# Reshaping a nanobody against a STAS/SEC14 domain protein

Let us begin with the surface that the nanobody covered. It lay on a bacterial STAS/SEC14 domain-containing protein and was mostly helical, rich in aromatic rings and methionines, with a few charged side chains among them. All the structures and binding effects described here came from computation, and none was measured in an experiment.

The target sequence was: MIEQLSNFPENVVAIVCKGRVTKADYDAVLAPAVRDALEKHDKIRIYYEIAPDFSGFDPGAMWEDFRVGMEHLTRWERVALVTDAEWIKHTMQFFSFMMPGEMKAFSTAQADQARDWIIAQ

The starting nanobody was: QVQLQESGGGLVQAGGSLRLSCTTSGRDYIDILVSWFRQAPGEEREFVGAIIVEVGHADYADSVKGRFTISRDNAKNTFYLQMNSLKTEDTAVYYCAALAVRRRNGGNVGEYWGQGTQVTVSS

Computed backbone of the complex, before any changes:
Amino acid sequence: MIEQLSNFPENVVAIVCKGRVTKADYDAVLAPAVRDALEKHDKIRIYYEIAPDFSGFDPGAMWEDFRVGMEHLTRWERVALVTDAEWIKHTMQFFSFMMPGEMKAFSTAQADQARDWIIAQ
Amino acid sequence: QVQLQESGGGLVQAGGSLRLSCTTSGRDYIDILVSWFRQAPGEEREFVGAIIVEVGHADYADSVKGRFTISRDNAKNTFYLQMNSLKTEDTAVYYCAALAVRRRNGGNVGEYWGQGTQVTVSS
Repeated sequence: MIEQLSNFPENVVAIVCKGRVTKADYDAVLAPAVRDALEKHDKIRIYYEIAPDFSGFDPGAMWEDFRVGMEHLTRWERVALVTDAEWIKHTMQFFSFMMPGEMKAFSTAQADQARDWIIAQ
Repeated sequence: QVQLQESGGGLVQAGGSLRLSCTTSGRDYIDILVSWFRQAPGEEREFVGAIIVEVGHADYADSVKGRFTISRDNAKNTFYLQMNSLKTEDTAVYYCAALAVRRRNGGNVGEYWGQGTQVTVSS
């Protein structure tokens, strides 16, 4: 599931991935949140946390996730990725070379630092 | 312009194996995600599996997990679908698809498809 976090500035989309993440989670939570934020702001920031109980993506969700992410590649001002999963970190580091914004990976122990960084001016 | 080309399809008996290949002719693109889809007659197109090119992480549809494997040939930018323990329900046209980014500043994100290759599994 994807849970949207509250108490972030309106130009920040903050989410936590828990358990198994499905296409329905993207359609119901993430896609609307990103679309609404991009209607109000030219560039937005993403706080993306992978919870300890995360068990993976449904089949085909990875294709959709990448397609949506690449569609808006130039509109990400900052991306904070909070995870201990090495393959996710390496994937996001690769994206950082292709986007004009900033991307940082944080361990789950550094979640507070990630929150401070994503809201900073 | 990027053009994907599948090959390696054919007729095979149930329980057998087949390896499909997917190649690209584009030089100005970086392949981000390479995926296989399939479509049987009268059915909607179905996700088979995908690989994150730079990292090598792959994921598969539940119906093919443990039987199908995606890999790549680093020398030629060729991607493979190894299909083992084939079943008659695996009969379909198999498509390779890629999400790719142009190397230049301000480049376009593209979604590219091959024309498909027929796989027929006989009992």

Residues were numbered sequentially along each chain, without an antibody numbering scheme. All three binding loops, CDR1, CDR2 and CDR3, met the target, as did part of the framework. Each round made one or more mutations in the nanobody that was then the running best and compared the two.

## Round 1: alanine 97 to phenylalanine

With this mutation, computed binding went down sharply. Ala97 in CDR3 had rested against the target's Trp63, and the variant could not be placed on the target reliably. A space that suited a methyl group probably had no room for a ring.

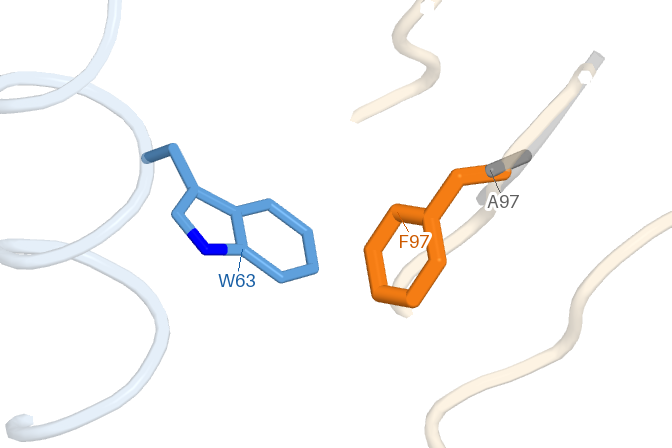
Alanine 97 to phenylalanine, with the old side chain gray, the new one orange and target Trp63 blue. Only one of the repeated predictions is pictured each time, with dashes for its possible hydrogen bonds; some don't hold up in repeat predictions, and the text doesn't count them.

## Round 2: valine 55 to serine and alanine 97 to tyrosine

The pair greatly reduced predicted binding, and no dependable complex emerged. Val55 in CDR2 had touched the target's Trp87, His90 and Thr91. Serine offered less nonpolar surface, while tyrosine may have crowded target Trp63. Either could have been responsible.

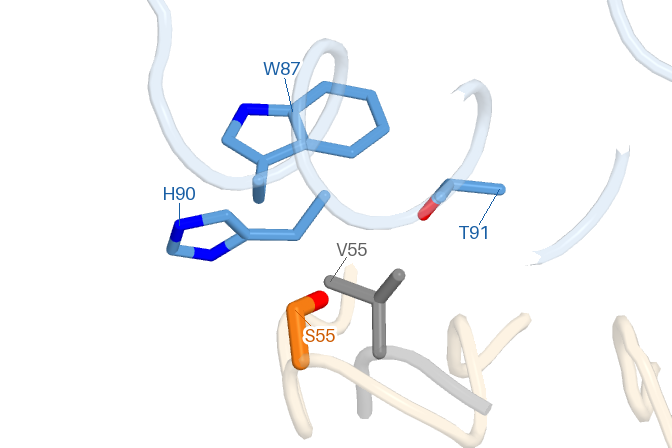
Valine 55 to serine, with target Trp87, His90 and Thr91.

## Round 3: isoleucine 52 to tyrosine and histidine 57 to methionine

Computed binding fell steeply with these CDR2 mutations. Ile52 had nestled among the target's Met62, Phe66, Trp87 and Thr91, and His57 had leaned on the same tryptophan. Tyrosine was perhaps too bulky, but the variant's placement was too uncertain to tell.

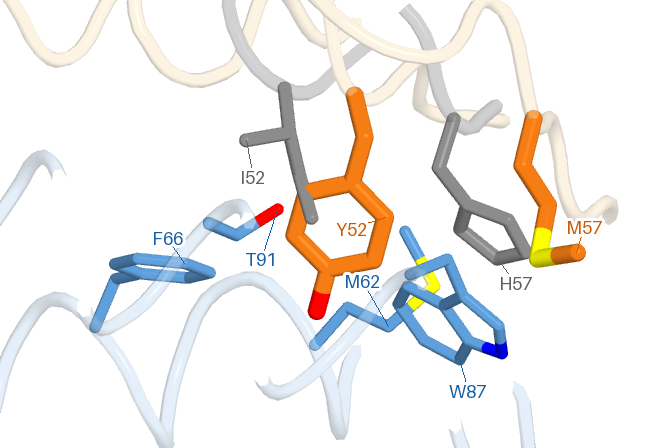
Isoleucine 52 to tyrosine and histidine 57 to methionine, with target Met62, Phe66, Trp87 and Thr91.

## Round 4: histidine 57 to leucine and valine 109 to serine

Predicted binding was essentially unchanged. Leucine kept the contact with target Trp87. In CDR3, serine stayed against target Met70, as valine had, and added a hydrogen bond to its backbone. That bond may only have replaced one with water. The starting design remained the running best.

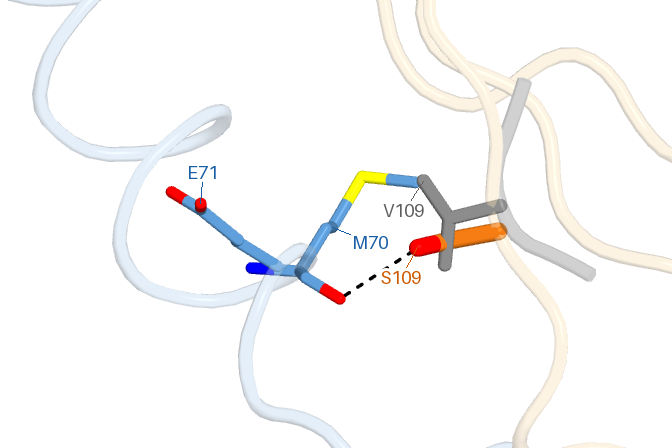
Valine 109 to serine, beside target Met70 and Glu71.

## Round 5: aspartate 28 to glycine, glutamate 54 to phenylalanine and valine 109 to tyrosine

Computed binding went up substantially, and all three mutations were carried forward. Position 28 in CDR1 had no lasting target contact before or after. Phe54 in CDR2 met target Phe94, as glutamate had, and a ring plausibly suited that nonpolar neighbor better than a charge. Tyr109 kept target Met70 and also reached Glu71. The gain could not be assigned to any one mutation.

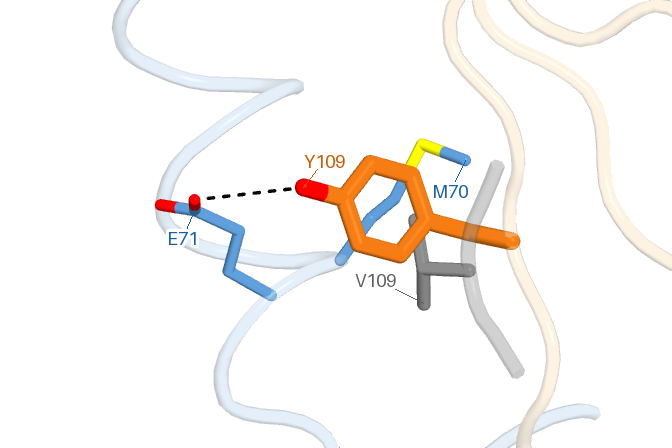
Valine 109 to tyrosine, beside target Met70 and Glu71.

## Round 6: isoleucine 32 to leucine

This CDR1 mutation improved predicted binding and joined the running best. Leucine kept the target's Phe66, Met70 and Met98 but let go of Phe94. Elsewhere, binder Ala50 reached target Met62, and binder Asp59 formed a salt bridge with target Arg20, while some other contacts lapsed. Moving the side chain's branch point may have let the interface settle differently.

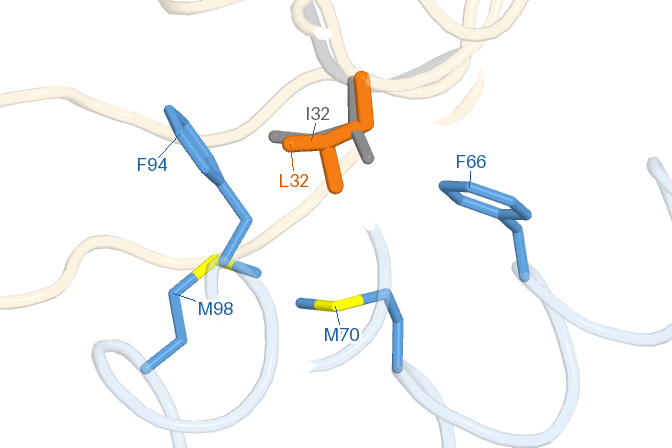
Isoleucine 32 to leucine, among target Phe66, Met70, Phe94 and Met98.

## Round 7: leucine 32 to histidine, histidine 57 to valine and leucine 99 to phenylalanine

Together these sent computed binding far down, leaving no trustworthy bound structure. Leu99 in CDR3 had lain against the target's Trp63, Phe66 and Arg67. Extra bulk there, polarity at binder position 32 or a shorter reach toward target Trp87 could each have contributed.

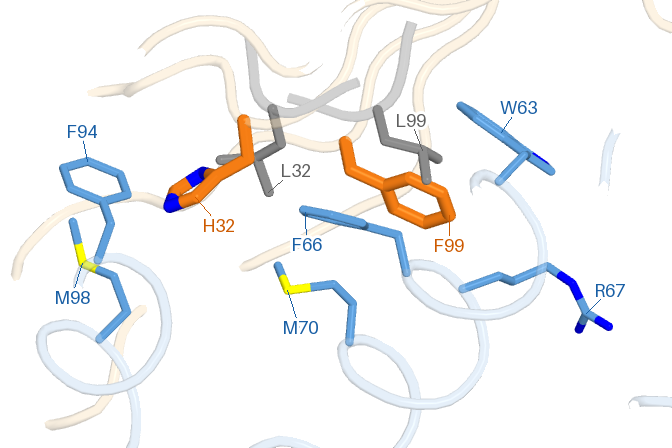
Leucine 99 to phenylalanine and leucine 32 to histidine, with target Trp63, Phe66, Arg67, Met70, Phe94 and Met98.

## Round 8: leucine 33 to tryptophan

Predicted binding was severely reduced. Leu33 in CDR1 had fitted against the target's Met62, Trp63 and Phe66, and with tryptophan the nanobody found no convincing position. Both side chains were hydrophobic, so size or shape was the likely problem.

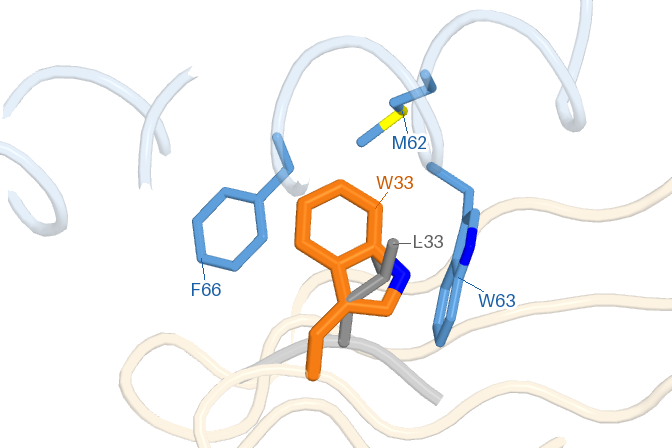
Leucine 33 to tryptophan, with target Met62, Trp63 and Phe66.

## Round 9: aspartate 59 to lysine

Reversing this CDR2 charge brought a large drop in computed binding. Aspartate had paired with target Arg20. The variant gave no reliable structure, but lysine presumably replaced that attraction with repulsion.

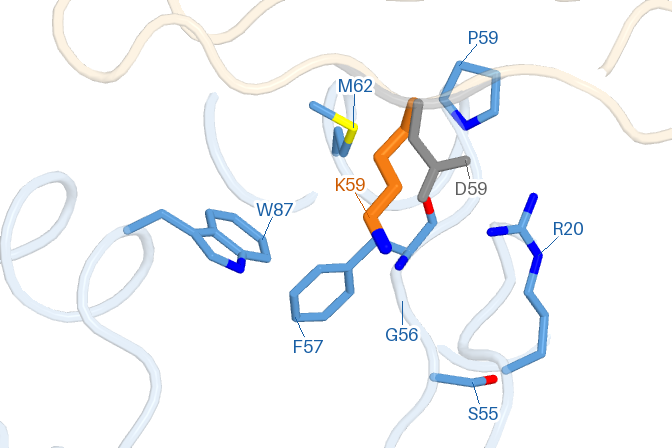
Aspartate 59 to lysine, overlaid on the earlier design's pose, with target residues including Arg20, Pro59 and Met62.

## Round 10: leucine 33 to proline and alanine 97 to glycine

Here predicted binding was much reduced. Pro33 kept only target Phe66 of leucine's partners, and Gly97 scarcely reached target Trp63. The nanobody shifted, and its Leu32 lost the target's Phe66, Met70 and Met98. Both mutations removed nonpolar surface and may also have disturbed the backbone.

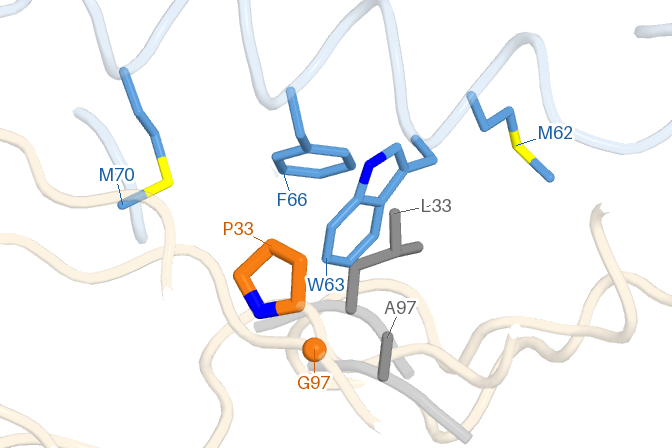
Leucine 33 to proline and alanine 97 to glycine, with target Met62, Trp63, Phe66 and Met70.

## Round 11: leucine 32 to tryptophan and leucine 99 to isoleucine

Computed binding held about level, so neither mutation was kept. Trp32 retained leucine's partners and added the target's Phe94 and Phe95, while Ile99 touched the same residues as Leu99. Position 32 apparently had room for a large ring, though broader contact brought the pair no clear gain.

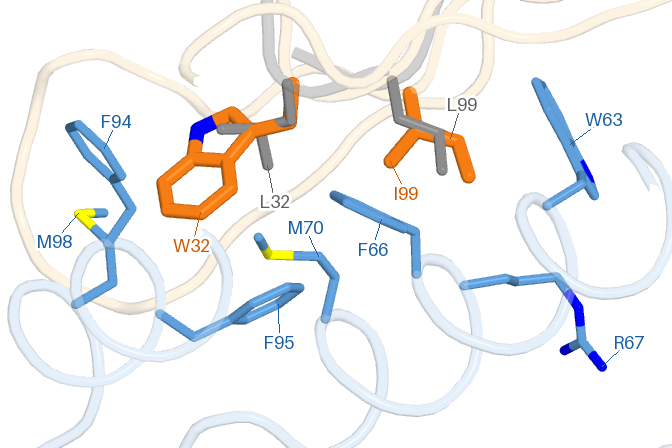
Leucine 32 to tryptophan and leucine 99 to isoleucine, with target residues including Trp63, Phe66, Phe94 and Phe95.

## Round 12: leucine 32 to serine, histidine 57 to phenylalanine and tyrosine 109 to tryptophan

This combination strongly reduced predicted binding. Ser32 touched the target's Met70 and Phe94 but lost Phe66 and Met98. The binder's Phe57 stayed on target Trp87, and its Trp109 added target Arg67. Poorer coverage by the small, polar serine was one plausible cause, though it was not tested alone.

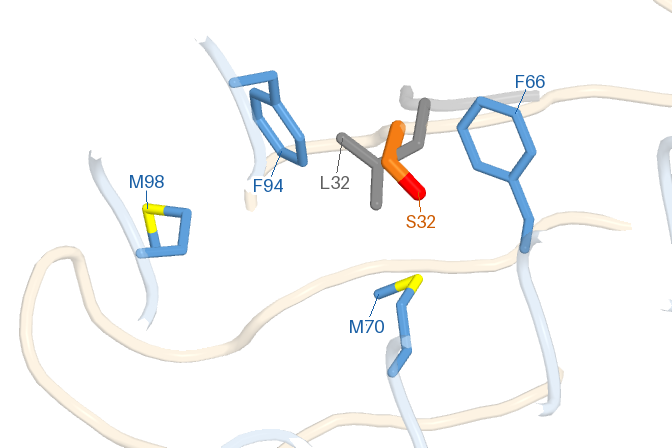
Leucine 32 to serine, among target Phe66, Met70, Phe94 and Met98.

## Round 13: tyrosine 109 to arginine

With arginine, computed binding went down a long way. The side chain kept target Met70 but lost Glu71, forming no salt bridge with it. In the nanobody framework, Phe47 came away from the target's Lys23 and Trp63. A positive charge may have been unwelcome near target Arg67, but the contacts did not settle the cause.

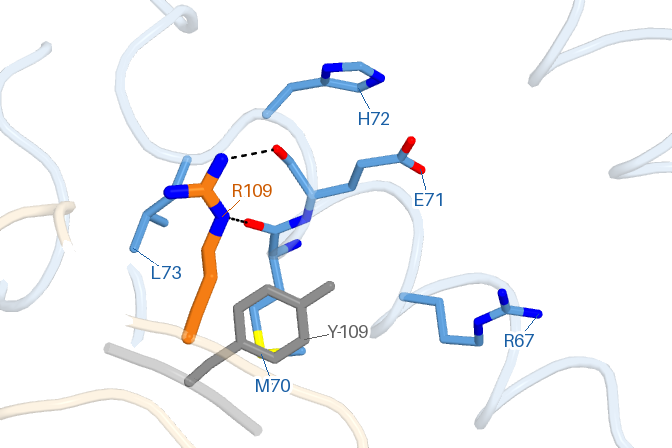
Tyrosine 109 to arginine, with target Arg67, Met70, Glu71, His72 and Leu73.

## Round 14: leucine 32 to glutamine, leucine 33 to isoleucine and tyrosine 109 to glutamate

A large loss of predicted binding followed. Gln32 gave up target Met98, while Ile33 kept leucine's partners. Glu109 left target Met70 and only grazed the like-charged Glu71. The polar replacements probably suited these methionines poorly, although isoleucine's shape could also have mattered.

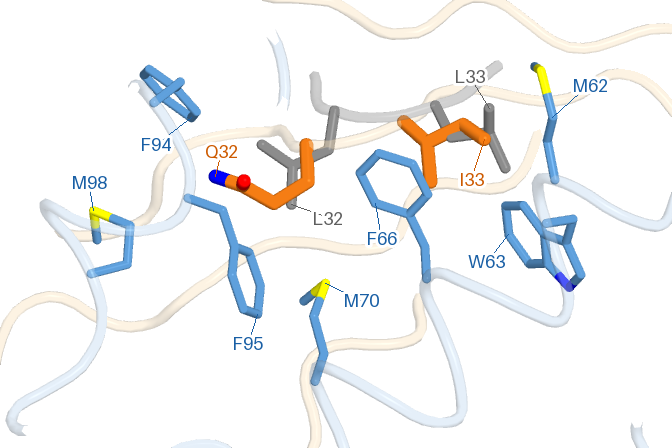
Leucine 32 to glutamine and leucine 33 to isoleucine, with target residues including Trp63, Phe66, Met70 and Met98.

## Round 15: phenylalanine 54 to tyrosine, aspartate 59 to tryptophan and tyrosine 109 to histidine

Computed binding dropped heavily. Tyr54 stayed on target Phe94, while Trp59 and His109 made hydrogen bonds to the target backbone at Pro59 and Met70, respectively. However, position 59 lost its salt bridge to target Arg20, and binder Leu32 left target Phe66 and Met98. Those losses may have outweighed the new bonds.

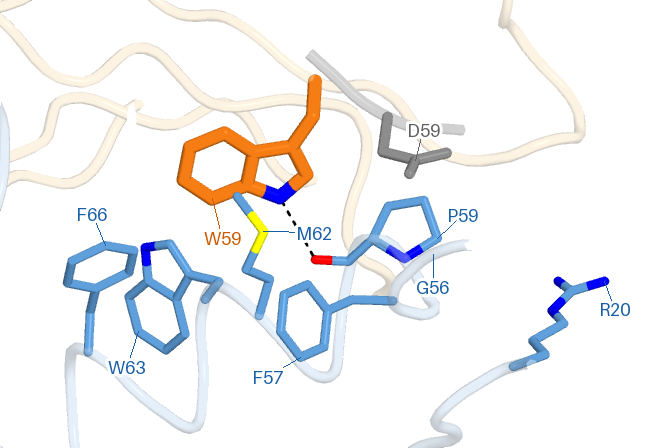
Aspartate 59 to tryptophan, with target residues including Arg20, Pro59, Met62 and Phe66.

## Round 16: leucine 33 to tyrosine and alanine 98 to lysine

The two mutations left predicted binding far lower. Tyr33 held the target's Met62 and Trp63 but lost Phe66. Position 98 in CDR3 only brushed target Trp63, before and after. The result fitted the idea that large rings did not suit position 33, without excluding a cost from lysine.

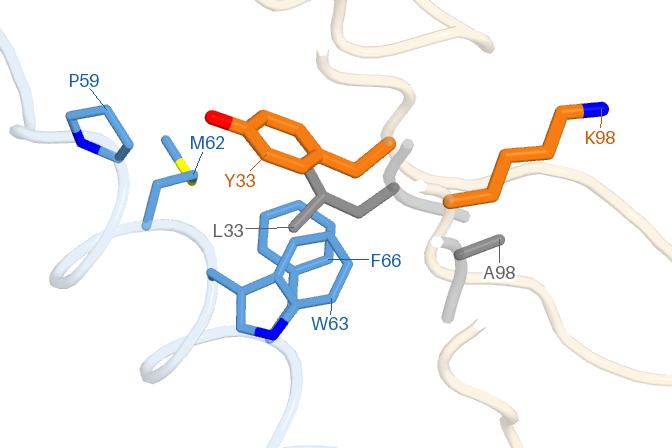
Leucine 33 to tyrosine and alanine 98 to lysine, with target Pro59, Met62, Trp63 and Phe66.

## Round 17: aspartate 31 to isoleucine and glycine 106 to proline

Predicted binding improved, and this variant became the running best. Neither residue at position 31 in CDR1 made lasting contact with the target. Gly106 in CDR3 had made none either, but proline reached target Met98, and binder Val101 gained target Met70. Proline may also have stiffened the loop, although its share of the gain was not isolated.

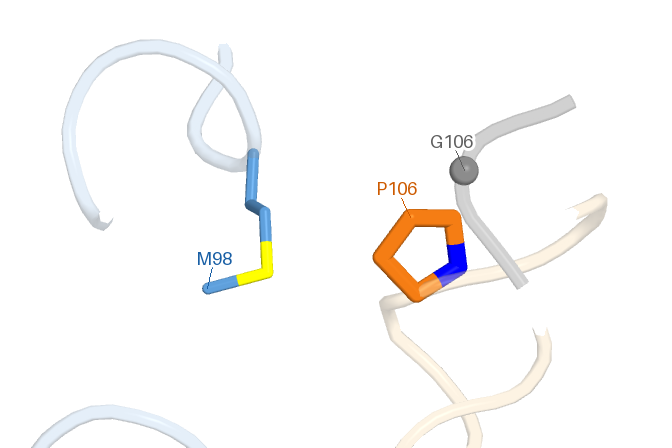
Glycine 106 to proline, beside target Met98.

## Round 18: tyrosine 109 to valine

Computed binding hardly moved, and the running best kept its tyrosine. Valine held target Met70 without reaching Glu71, which suggested that the ring and its extra contact added little in this setting.

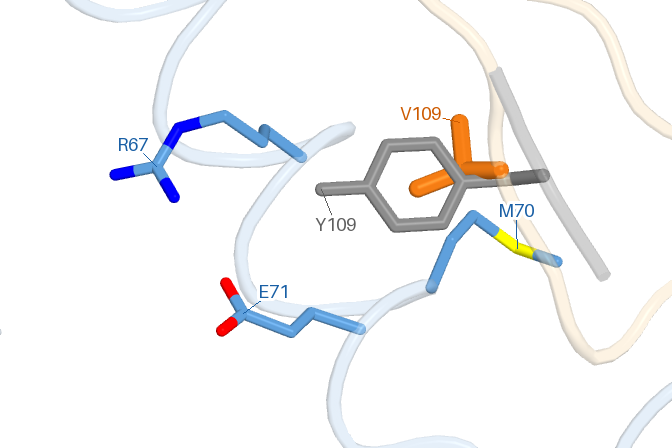
Tyrosine 109 to valine, with target Arg67, Met70 and Glu71.

## The mutations carried forward

The overall best came from round 17, with predicted binding far above that of the start and a confidently modelled interface. It carried aspartate 28 to glycine, aspartate 31 to isoleucine, isoleucine 32 to leucine, glutamate 54 to phenylalanine, glycine 106 to proline and valine 109 to tyrosine.

Its sequence was: QVQLQESGGGLVQAGGSLRLSCTTSGRGYIILLVSWFRQAPGEEREFVGAIIVFVGHADYADSVKGRFTISRDNAKNTFYLQMNSLKTEDTAVYYCAALAVRRRNPGNYGEYWGQGTQVTVSS

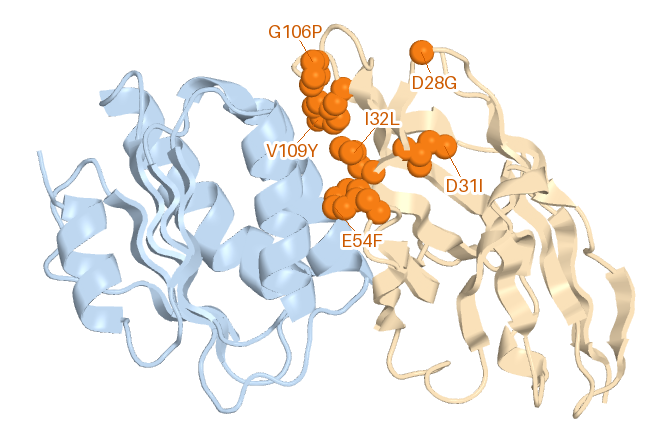
The final complex, with the target pale blue, the nanobody pale orange and side chains that differed from the start as orange spheres.

## What this target wanted from a binder

So what did the predictions favor? At the center, they favored a close nonpolar fit around the target's Met62, Trp63 and Phe66, supplied by the binder's Leu33, Ile52, Ala97 and Leu99, with framework Phe37 and Phe47 alongside. Position 97 did best with a methyl group and position 33 with a medium aliphatic chain.

Over the target's Met70, Phe94 and Met98, they favored hydrophobic cover. Leucine beat isoleucine at binder position 32, while Phe54 and Pro106 each arrived within a successful combination. Position 109 served about equally well as tyrosine or valine. Opposite target Arg20, they favored negative charge, and the binder's Asp59 and Asp62 both formed salt bridges with it in the final model.

The clearest things to avoid, each predicted to be costly on its own, were phenylalanine at binder position 97, tryptophan at 33, lysine at 59 and arginine at 109. Polar residues at 32 also looked unfavorable, though they were only tried alongside other mutations.